The target is a protein-glutamate O-methyltransferase from Gammaproteobacteria.

Target sequence: MQTTQNWSLQQLPEMDAHQFQQWQTLLEARTGVCVSDQRKTFLQTSVGTRMRELKIADYQTYYEHVTQGAAGAVEWSALIERLTVRETSFMRHRPSFDAIGQHLDRLLVGRAADRPLQLWSVGCASGEEAYSMAIVSEQSIAAAGGHASGYGIWATDISLKALEQGRTAVYPGNRLGGLDERERREWLQTLPNDRYEIAYALRDRVCFSRLNILELAQAPIRDLDIIFCQNLLIYFRRWRRRDLLNLLATRLAPGGMLIIGLGEIMDWNNPLLERLPDDQVQAYVRRESTGLLE

Starting minibinder: MSRKEKEKYKKRLEKIIRKYLKLLAKENEKYIEKAKKELKEVKELKKELGPFLTLDVIFKAAEDIPDEEGIADKVWEIEKEL

Here is the predicted structure of the unmutated complex.
Amino acid sequence: MQTTQNWSLQQLPEMDAHQFQQWQTLLEARTGVCVSDQRKTFLQTSVGTRMRELKIADYQTYYEHVTQGAAGAVEWSALIERLTVRETSFMRHRPSFDAIGQHLDRLLVGRAADRPLQLWSVGCASGEEAYSMAIVSEQSIAAAGGHASGYGIWATDISLKALEQGRTAVYPGNRLGGLDERERREWLQTLPNDRYEIAYALRDRVCFSRLNILELAQAPIRDLDIIFCQNLLIYFRRWRRRDLLNLLATRLAPGGMLIIGLGEIMDWNNPLLERLPDDQVQAYVRRESTGLLE
Amino acid sequence: MSRKEKEKYKKRLEKIIRKYLKLLAKENEKYIEKAKKELKEVKELKKELGPFLTLDVIFKAAEDIPDEEGIADKVWEIEKEL
């Protein structure tokens, strides 16, 4: 709720080219996110909204505020939440989740009881994707007759607000359209006001962690059976998309699967991986060890 | 374990981890040794909460600590000790 002020509601002047470049450079340096010239209005609006809330009328003054000291770090966190808005839903691309289930079914055949399935939702937003992966994992484990060590899901995003929403695990009904009636009945508890809570059993399997993609190499997340990276690459320069995917490939266990958004990168291949022949998904499986030293 | 008991253990774990991370944020190695003594209770809470929920609480608590060089590595070291 905004307080009414007694002075003019005058719009801030348009960012000049130097100011826009200054913000583009800062955002990319801190997050890897590239804001194209066509998205200047989005950046200007996001910055301007924060400036109005803080009663700062000058772009350079706000820039200096954001870049200096502990107060700047707090303001940066507030600004980045506006700049990294991602909408998502349960089972957003059902063919991808079907592919995950089929692959998990294969990985469970003869799997050692003490080897949990390990999955990663890269850029998880408010957690619908991660919980969709949990539902599929539960379905595959049940179909296999159980698995003693179960599964775990890493859910990472740069947005602290999104991570908190995911930990709370309460969603409005309009986010649930991708779930069928059996899935809803089995994994959701109805709350007042058309809201739904994810079953505790699924929440116990998801670890939410803040991760800036620029720091991915430093995260010791490895030996993954599934890496899910969709609706994220489009925010990065094409060379950074390749670097990110090459790094993710190294985090797969042998036989693990990397699944990305259709068409988010077209000319990428990795010698560790083989592309699955399914035109409804863009998925790659890490080759098994050949035992060459025997 | 009931949902209520899990929430009670989660809150207890969060308190311990926040204390531990604040000690690690200091530039004094003797506080690091004191912080490691807090890990005994964390191991007991892990038995009740399971490994992934324990890590979720740890990472949530770390999000309130100013991003200083080395803090992320220390959070992951907690995971390795558990």
């Amino acid at each position: 709720m905004q307080t009414t002020q007694n002075w003019s509601l005058q719009q801030l002047p348009e960012m000049d080219a130097h100011q826009f470049q200054q913000w583009q450079t800062l955002l990319e340096a801190r997050t890897g996110v590239c804001v194209s010239d066509q998205r200047k209005t989005f950046l200007q609006t996001s910055v301007g909204t924060r400036m109005r809330e803080l009663k700062i009328a000058d772009y350079q003054t706000y820039y200096e505020h954001v870049t200096q000291g502990a107060a700047g770090a707090v303001e940066w966190s507030a600004l980045i939440e506006r700049l990294t808005v991602r909408e998502t839903s349960f089972m957003r691309h059902r063919p991808s989740f079907d592919a995950i289930g089929q692959h998990l079914d294969r990985l469970l055949v003869g799997r050692a009881a003490d080897r949990p399935l390990q999955l990663w939702s890269v850029g998880c937003a408010s957690g619908e994707e991660a919980y969709s992966m949990a539902i599929v994992s539960e379905q595959s484990i049940a179909a296999a007759g159980g698995h003693a060590s179960g599964y775990g899901i890493w859910a990472t995003d740069i947005s602290l607000k999104a991570l908190e929403q995911g930990r709370t695990a309460v969603y409005p009904g309009n986010r649930l359209g991708g779930l069928d009636e059996r899935e809803r009945r089995e994994w959701l508890q109805t709350l007042p006001n058309d809201r739904y809570e994810i079953a505790y059993a699924l929440r116990d399997r998801v670890c939410f962690s803040r991760l800036n993609i620029l720091e991915l190499a430093q995260a010791p997340i490895r030996d993954l059976d599934i890496i899910f990276c969709q609706n994220l690459l489009i925010y990065f320069r094409r060379w950074r998309r390749r670097d990110l995917l090459n790094l993710l490939a190294t985090r797969l266990a042998p036989g693990g699967m990397l699944i990305i958004g259709l068409g988010e990168i077209m000319d990428w291949n990795n010698p560790l991986l083989e592309r699955l022949p399914d035109d409804q998904v863009q998925a790659y499986v890490r080759r098994e060890s050949t035992g060459l030293l025997e | 374990m009931s949902r209520k008991e899990k929430e009670k253990y989660k809150k207890r774990l969060e308190k311990i981890i926040r204390k531990y991370l604040k000690l690690l944020a200091k530039e004094n190695e003797k506080y690091i040794e004191k912080a490691k003594k807090e890990l005994k209770e964390v191991k007991e809470l892990k038995k009740e909460l399971g490994p992934f929920l324990t890590l979720d609480v740890i990472f949530k608590a770390a999000e309130d600590i100013p991003d200083e060089e080395g803090i992320a590595d220390k959070v992951w070291e907690i995971e390795k000790e558990l």

All structures and effects on binding described here are predicted by computer, not measured in a laboratory.

## Variant 1: R3->A/F52->M

In silico, R3->A/F52->M should lower affinity for the target. The binder loses a long cationic side chain in helix 1 and an aromatic ring in helix 3. Neither this variant nor the starting design is placed reliably on the target, so contacts cannot explain the difference. The starting design remains the current lead.

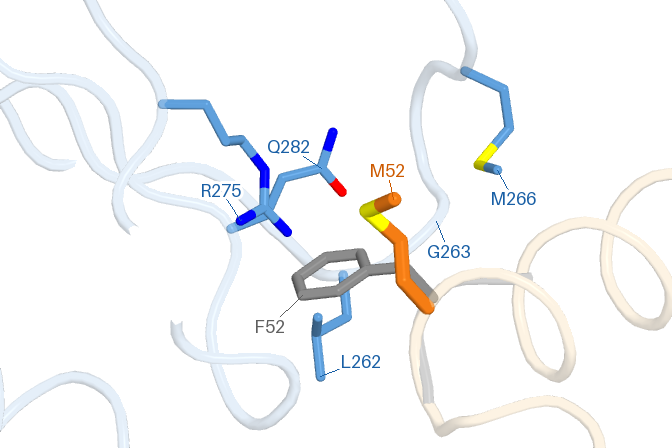
F52->M near target L262, G263 and M266, with the old binder overlaid on the new pose; old side chains are gray, new ones orange and target residues blue. These views use one predicted model apiece and draw its polar contacts as dashes; the text goes by what most predictions agree on, which may be fewer bonds.

## Variant 2: E7->D/F59->Y

The predicted verdict on E7->D/F59->Y is reduced binding. An acid in binder helix 1 is shortened, and a ring in helix 3 gains a hydroxyl. The binding mode stays uncertain, and both mutations are dropped.

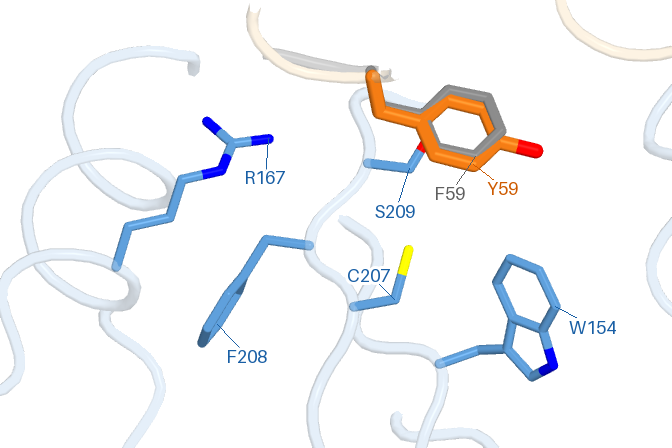
F59->Y with target W154, C207 and S209.

## Variant 3: K6->R/E63->Y

The K6->R/E63->Y mutant is expected to bind less avidly than the current lead. Binder helix 1 keeps its charge, while helix 3 trades a carboxylate for a phenol. No dependable interface emerges to show which matters, and neither is kept.

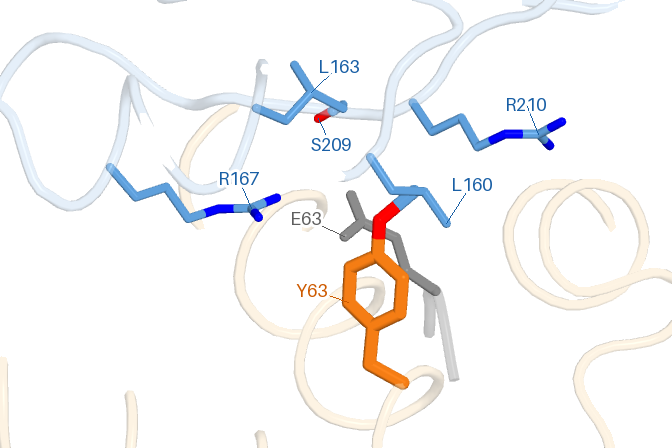
E63->Y with target L160, R167 and R210.

## Variant 4: F52->Y/E63->Q

Under F52->Y/E63->Q, the modelled interface becomes weaker. These conservative mutations add a hydroxyl and remove a negative charge on binder helix 3. The docking remains unresolved, and the lead stands.

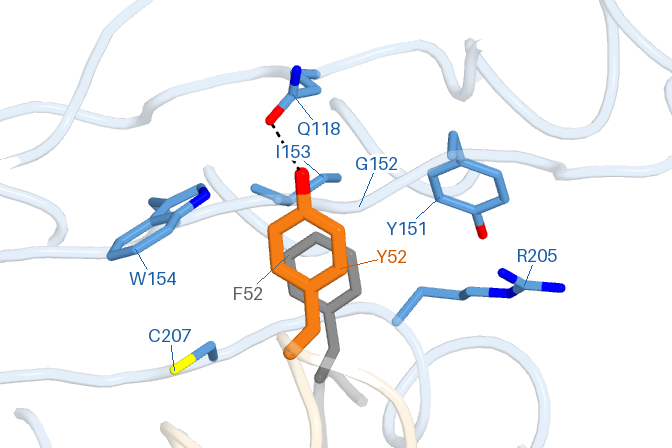
F52->Y with target G152, W154, R205 and C207.

## Variant 5: K6->R/D67->Y

In silico, K6->R/D67->Y should reduce affinity. The binder gains a guanidinium in helix 1 and an aromatic ring in place of a loop acid. Both groups can make broad contacts, but the variant finds no definite seat and is set aside.

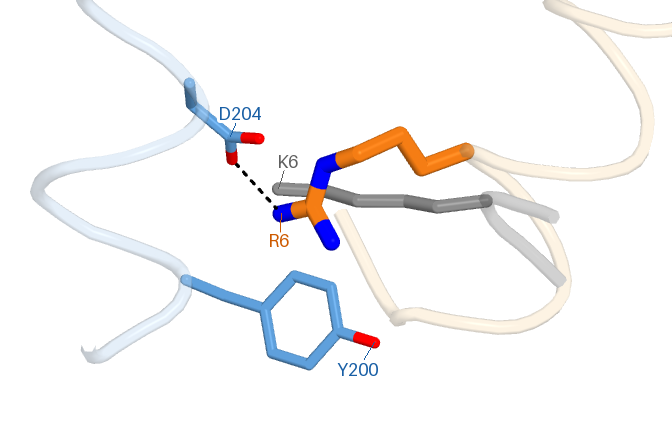
K6->R with target Y200 and D204.

## Variant 6: K10->R/K60->Y

For K10->R/K60->Y, the computed verdict is poorer binding. Binder position 10, in helix 1, stays basic, while position 60, in helix 3, becomes neutral and aromatic. The placement is too uncertain to suggest a cause, and the lysines stay.

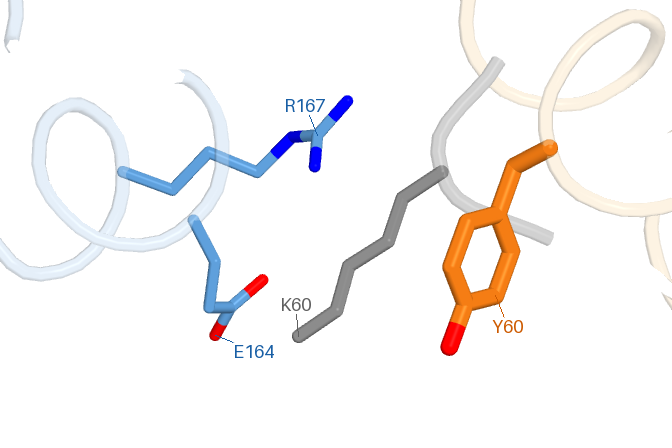
K60->Y with target E164 and R167.

## Variant 7: E7->Y/W76->N

The E7->Y/W76->N mutant is predicted to hold the target less tightly than the current lead. Binder helix 1 gains a ring, and helix 4 gives up its indole for a small amide. That removes much nonpolar surface, although no trustworthy contacts link this to the result. The pair is discarded.

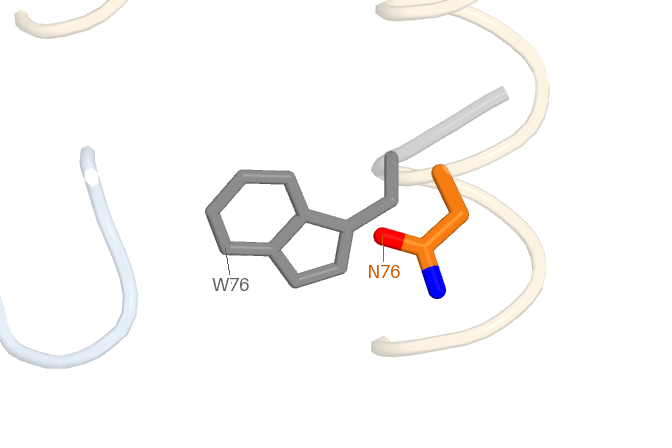
W76->N, with the old binder overlaid on the new pose and no target residue near enough to draw.

## Variant 8: K10->Y/K60->F

With K10->Y/K60->F, the association is computed to weaken. Lysines in binder helices 1 and 3 become aromatic, exchanging positive charge for hydrophobic area. The extra area does not settle the binder into one orientation, and the lead is unchanged.

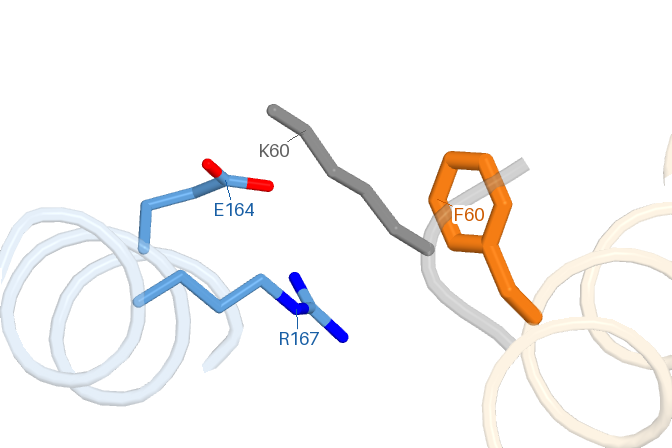
K60->F with target E164 and R167.

## Variant 9: K6->Y/E7->A

In silico, K6->Y/E7->A should bring affinity down. Adjacent opposite charges in binder helix 1 give way to a phenol and a methyl group. The geometry of the complex is still in doubt, and neither mutation goes forward.

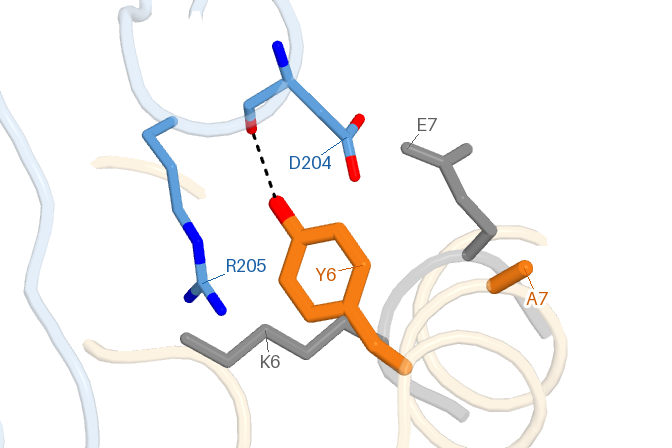
K6->Y/E7->A near target D204 and R205, with the old binder overlaid on the new pose.

## Variant 10: D56->F/E63->K

The modelled verdict on D56->F/E63->K is diminished binding. Two acids on one face of binder helix 3 become a hydrophobe and a base, sharply altering its electrostatics. No credible arrangement with the target results, so the acids remain.

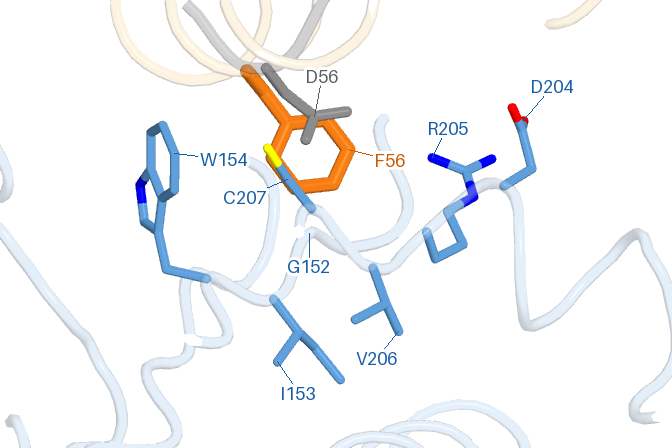
D56->F near target W154, R205 and C207, with the old binder overlaid on the new pose.

## Variant 11: F52->L/D56->W

The F52->L/D56->W mutant should, by prediction, bind less avidly than the current lead. In effect, aromatic bulk moves one turn along binder helix 3 and displaces an acid. The site of binding is again undetermined, and the starting design still leads.

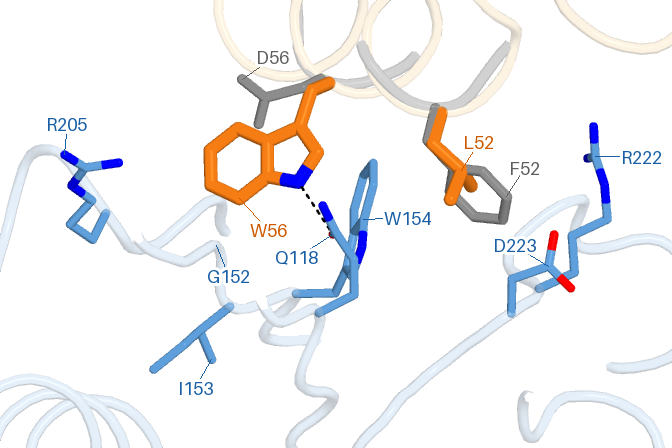
F52->L/D56->W near target G152, W154 and R205, with the old binder overlaid on the new pose.

## Variant 12: F52->W/F59->H

Under F52->W/F59->H, the predicted interface becomes far stronger. The phenylalanines had no assignable partners, but binder helix 3 now lies in a well-defined position against the target's strands. Binder W52 rests on target G152, W154, R205 and C207. Two turns along, binder H59 touches target W154, C207 and S209 and hydrogen-bonds to S209.

A broad indole plausibly suits this patch because glycine leaves room for a flat ring, while an imidazole combines packing with a hydrogen bond that phenylalanine cannot offer. Methionine, tyrosine and leucine at binder position 52, and tyrosine at 59, gave no such gain, though each came with a different second mutation. The credit belongs to the pair, and this variant becomes the current lead.

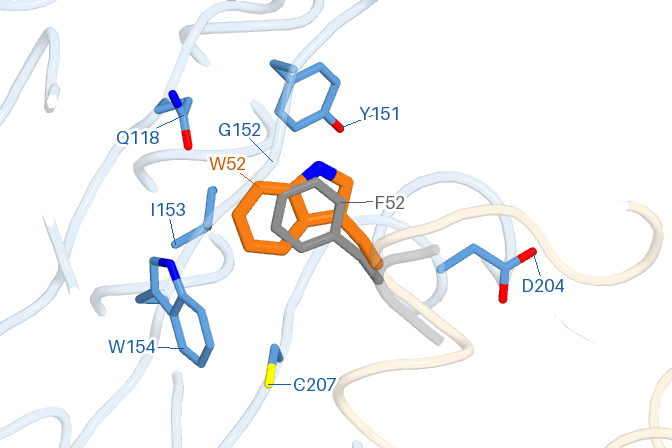
F52->W with target G152, I153, W154 and C207.

## Variant 13: L55->I/E63->Q

In silico, L55->I/E63->Q should lower affinity. In binder helix 3, I55 meets target W154 and C207 just as leucine did. Binder E63 formed a salt bridge with target R167, hydrogen-bonded to the backbone of target R210, and lay against L160 and R210. Q63 keeps the L160 contact but makes only a hydrogen bond to R167 and loses R210. Binder H59 also slips away from target C207.

The lost charge pairing and backbone bond are a likely cause, though the branched isoleucine may also disturb the packing. Both mutations are dropped.

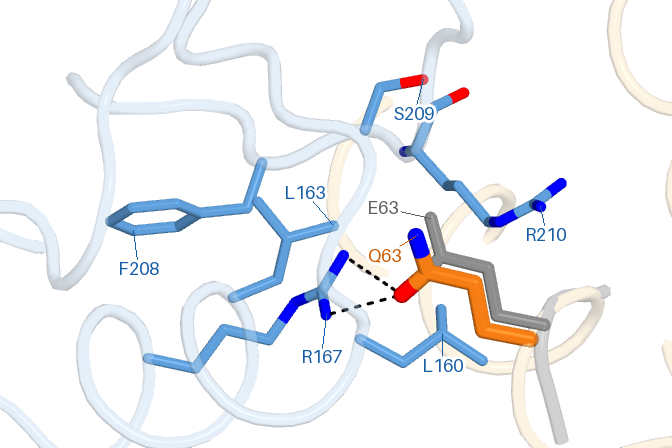
E63->Q with target L160, R167 and R210.

## Variant 14: R3->K/E69->Y

The computed verdict on R3->K/E69->Y is essentially unchanged binding. In binder helix 1, R3 leans on target Y200 and hydrogen-bonds to it, whereas K3 keeps only the packing. Binder loop position 69 has no lasting target contact as either residue. The bond to Y200 therefore seems dispensable, and the current lead is retained.

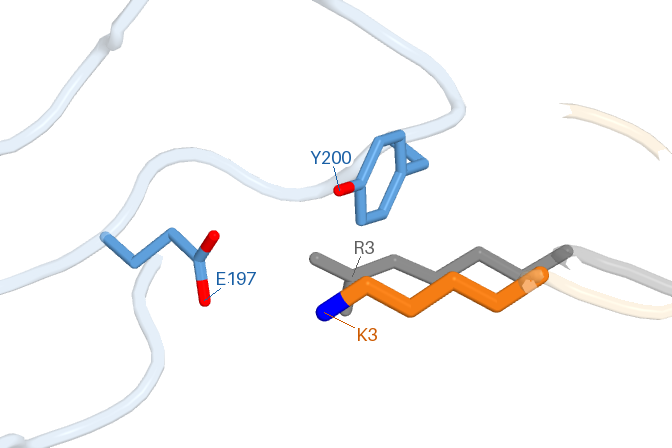
R3->K with target E197 and Y200.

## Variant 15: L53->K/D56->Q

The L53->K/D56->Q mutant is expected to bind far less avidly than the current lead. Both positions lie in binder helix 3, where L53 only grazed target D204. Binder D56 did much more, forming a salt bridge with target R167, contacting C207 and hydrogen-bonding to the backbone of F208. The variant loses the defined binding mode altogether.

Glutamine may be too long to fit against that backbone, or lysine may disrupt the helix's seating. The two effects cannot be separated, and neither mutation is kept.

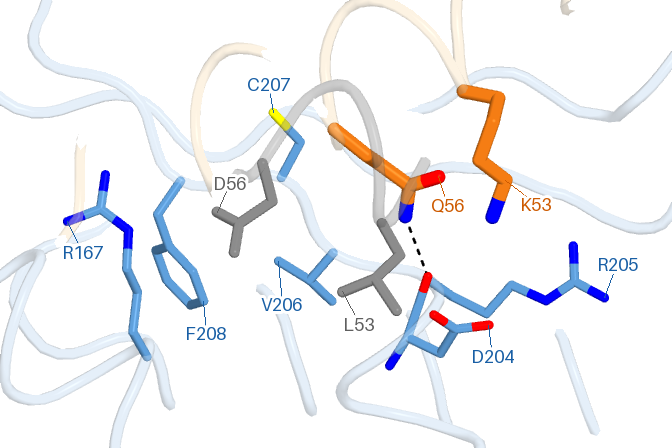
L53->K/D56->Q with target R167, D204, C207 and F208.

## Variant 16: R3->K/W52->E

Under R3->K/W52->E, the modelled interface becomes much weaker. Binder R3 had engaged target Y200, and binder W52 had covered target G152, W154, R205 and C207; now the complex has no reliable geometry. Since R3->K was tolerated in variant 14, W52->E is the probable cause. Glutamate cannot replace the indole's flat surface, and burying its charge would be costly. The lead stands.

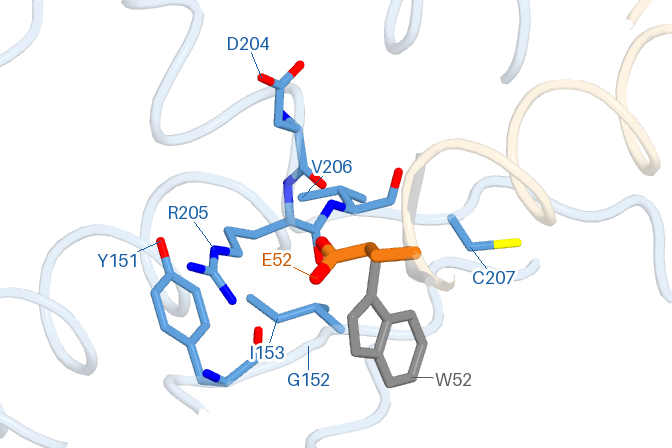
W52->E near target G152, R205 and C207, with the variant overlaid on the earlier design's pose.

## Variant 17: D56->N/A72->Q

In silico, D56->N/A72->Q should raise affinity. Binder N56 preserves the aspartate's contact with target C207 and its hydrogen bond to the F208 backbone, while the salt bridge to target R167 becomes a hydrogen bond. In binder helix 4, A72 had no persistent partner, and Q72 just brushes target S209 and R210.

Asparagine keeps aspartate's length, unlike the glutamine of variant 15, and may be cheaper to strip of water. This suggests that reach matters more than charge at position 56, although Q72 may share in the gain. Both mutations are kept.

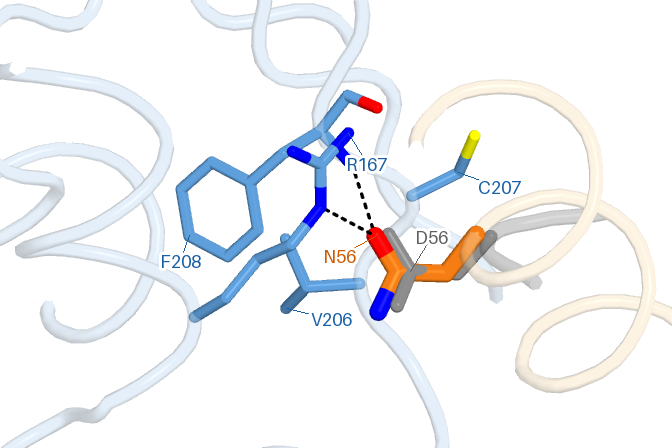
D56->N with target R167, V206, C207 and F208.

## What the target wants

Variant 17 is the best design overall. It carries F52->W/D56->N/F59->H/A72->Q and is predicted to bind far better than the start, through a confidently modelled interface.

Final sequence: MSRKEKEKYKKRLEKIIRKYLKLLAKENEKYIEKAKKELKEVKELKKELGPWLTLNVIHKAAEDIPDEEGIQDKVWEIEKEL

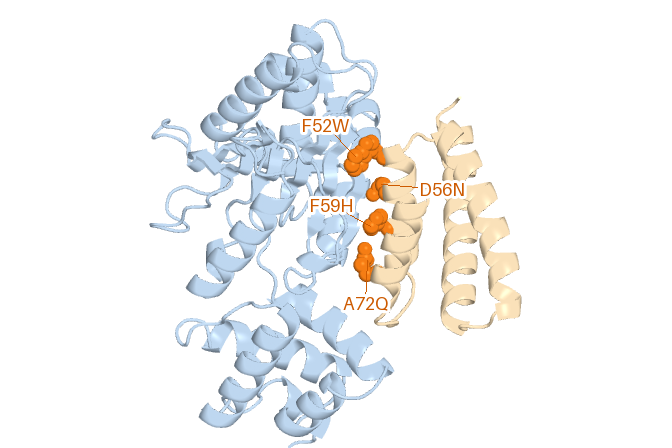
The final complex, with the target pale blue, the binder pale orange and side chains that differ from the start as orange spheres.

The predictions favor a binder whose helix 3 covers the strand surface around target W154 and C207. That means a broad indole at binder position 52, a leucine at 55, and a polar ring at 59 able to hydrogen-bond to target S209. From helix 4, binder W76 and E79 also press on target W154, with W76 extending to the target's A219, P220 and I221 loop.

Beside this patch, the models favor polar groups of the right reach. Binder position 56 suits a short side chain, such as asparagine, that links target R167 and the F208 backbone. Binder position 63 suits a glutamate that pairs with target R167 and bonds to the R210 backbone. At the rim, binder R3 and K6 form salt bridges with target D204, though position 3 appears to tolerate lysine.

The predictions argue against an acid at binder position 52 and, less firmly because the mutations came in pairs, against a longer side chain at 56, lysine at 53, isoleucine at 55 or loss of the charge at 63.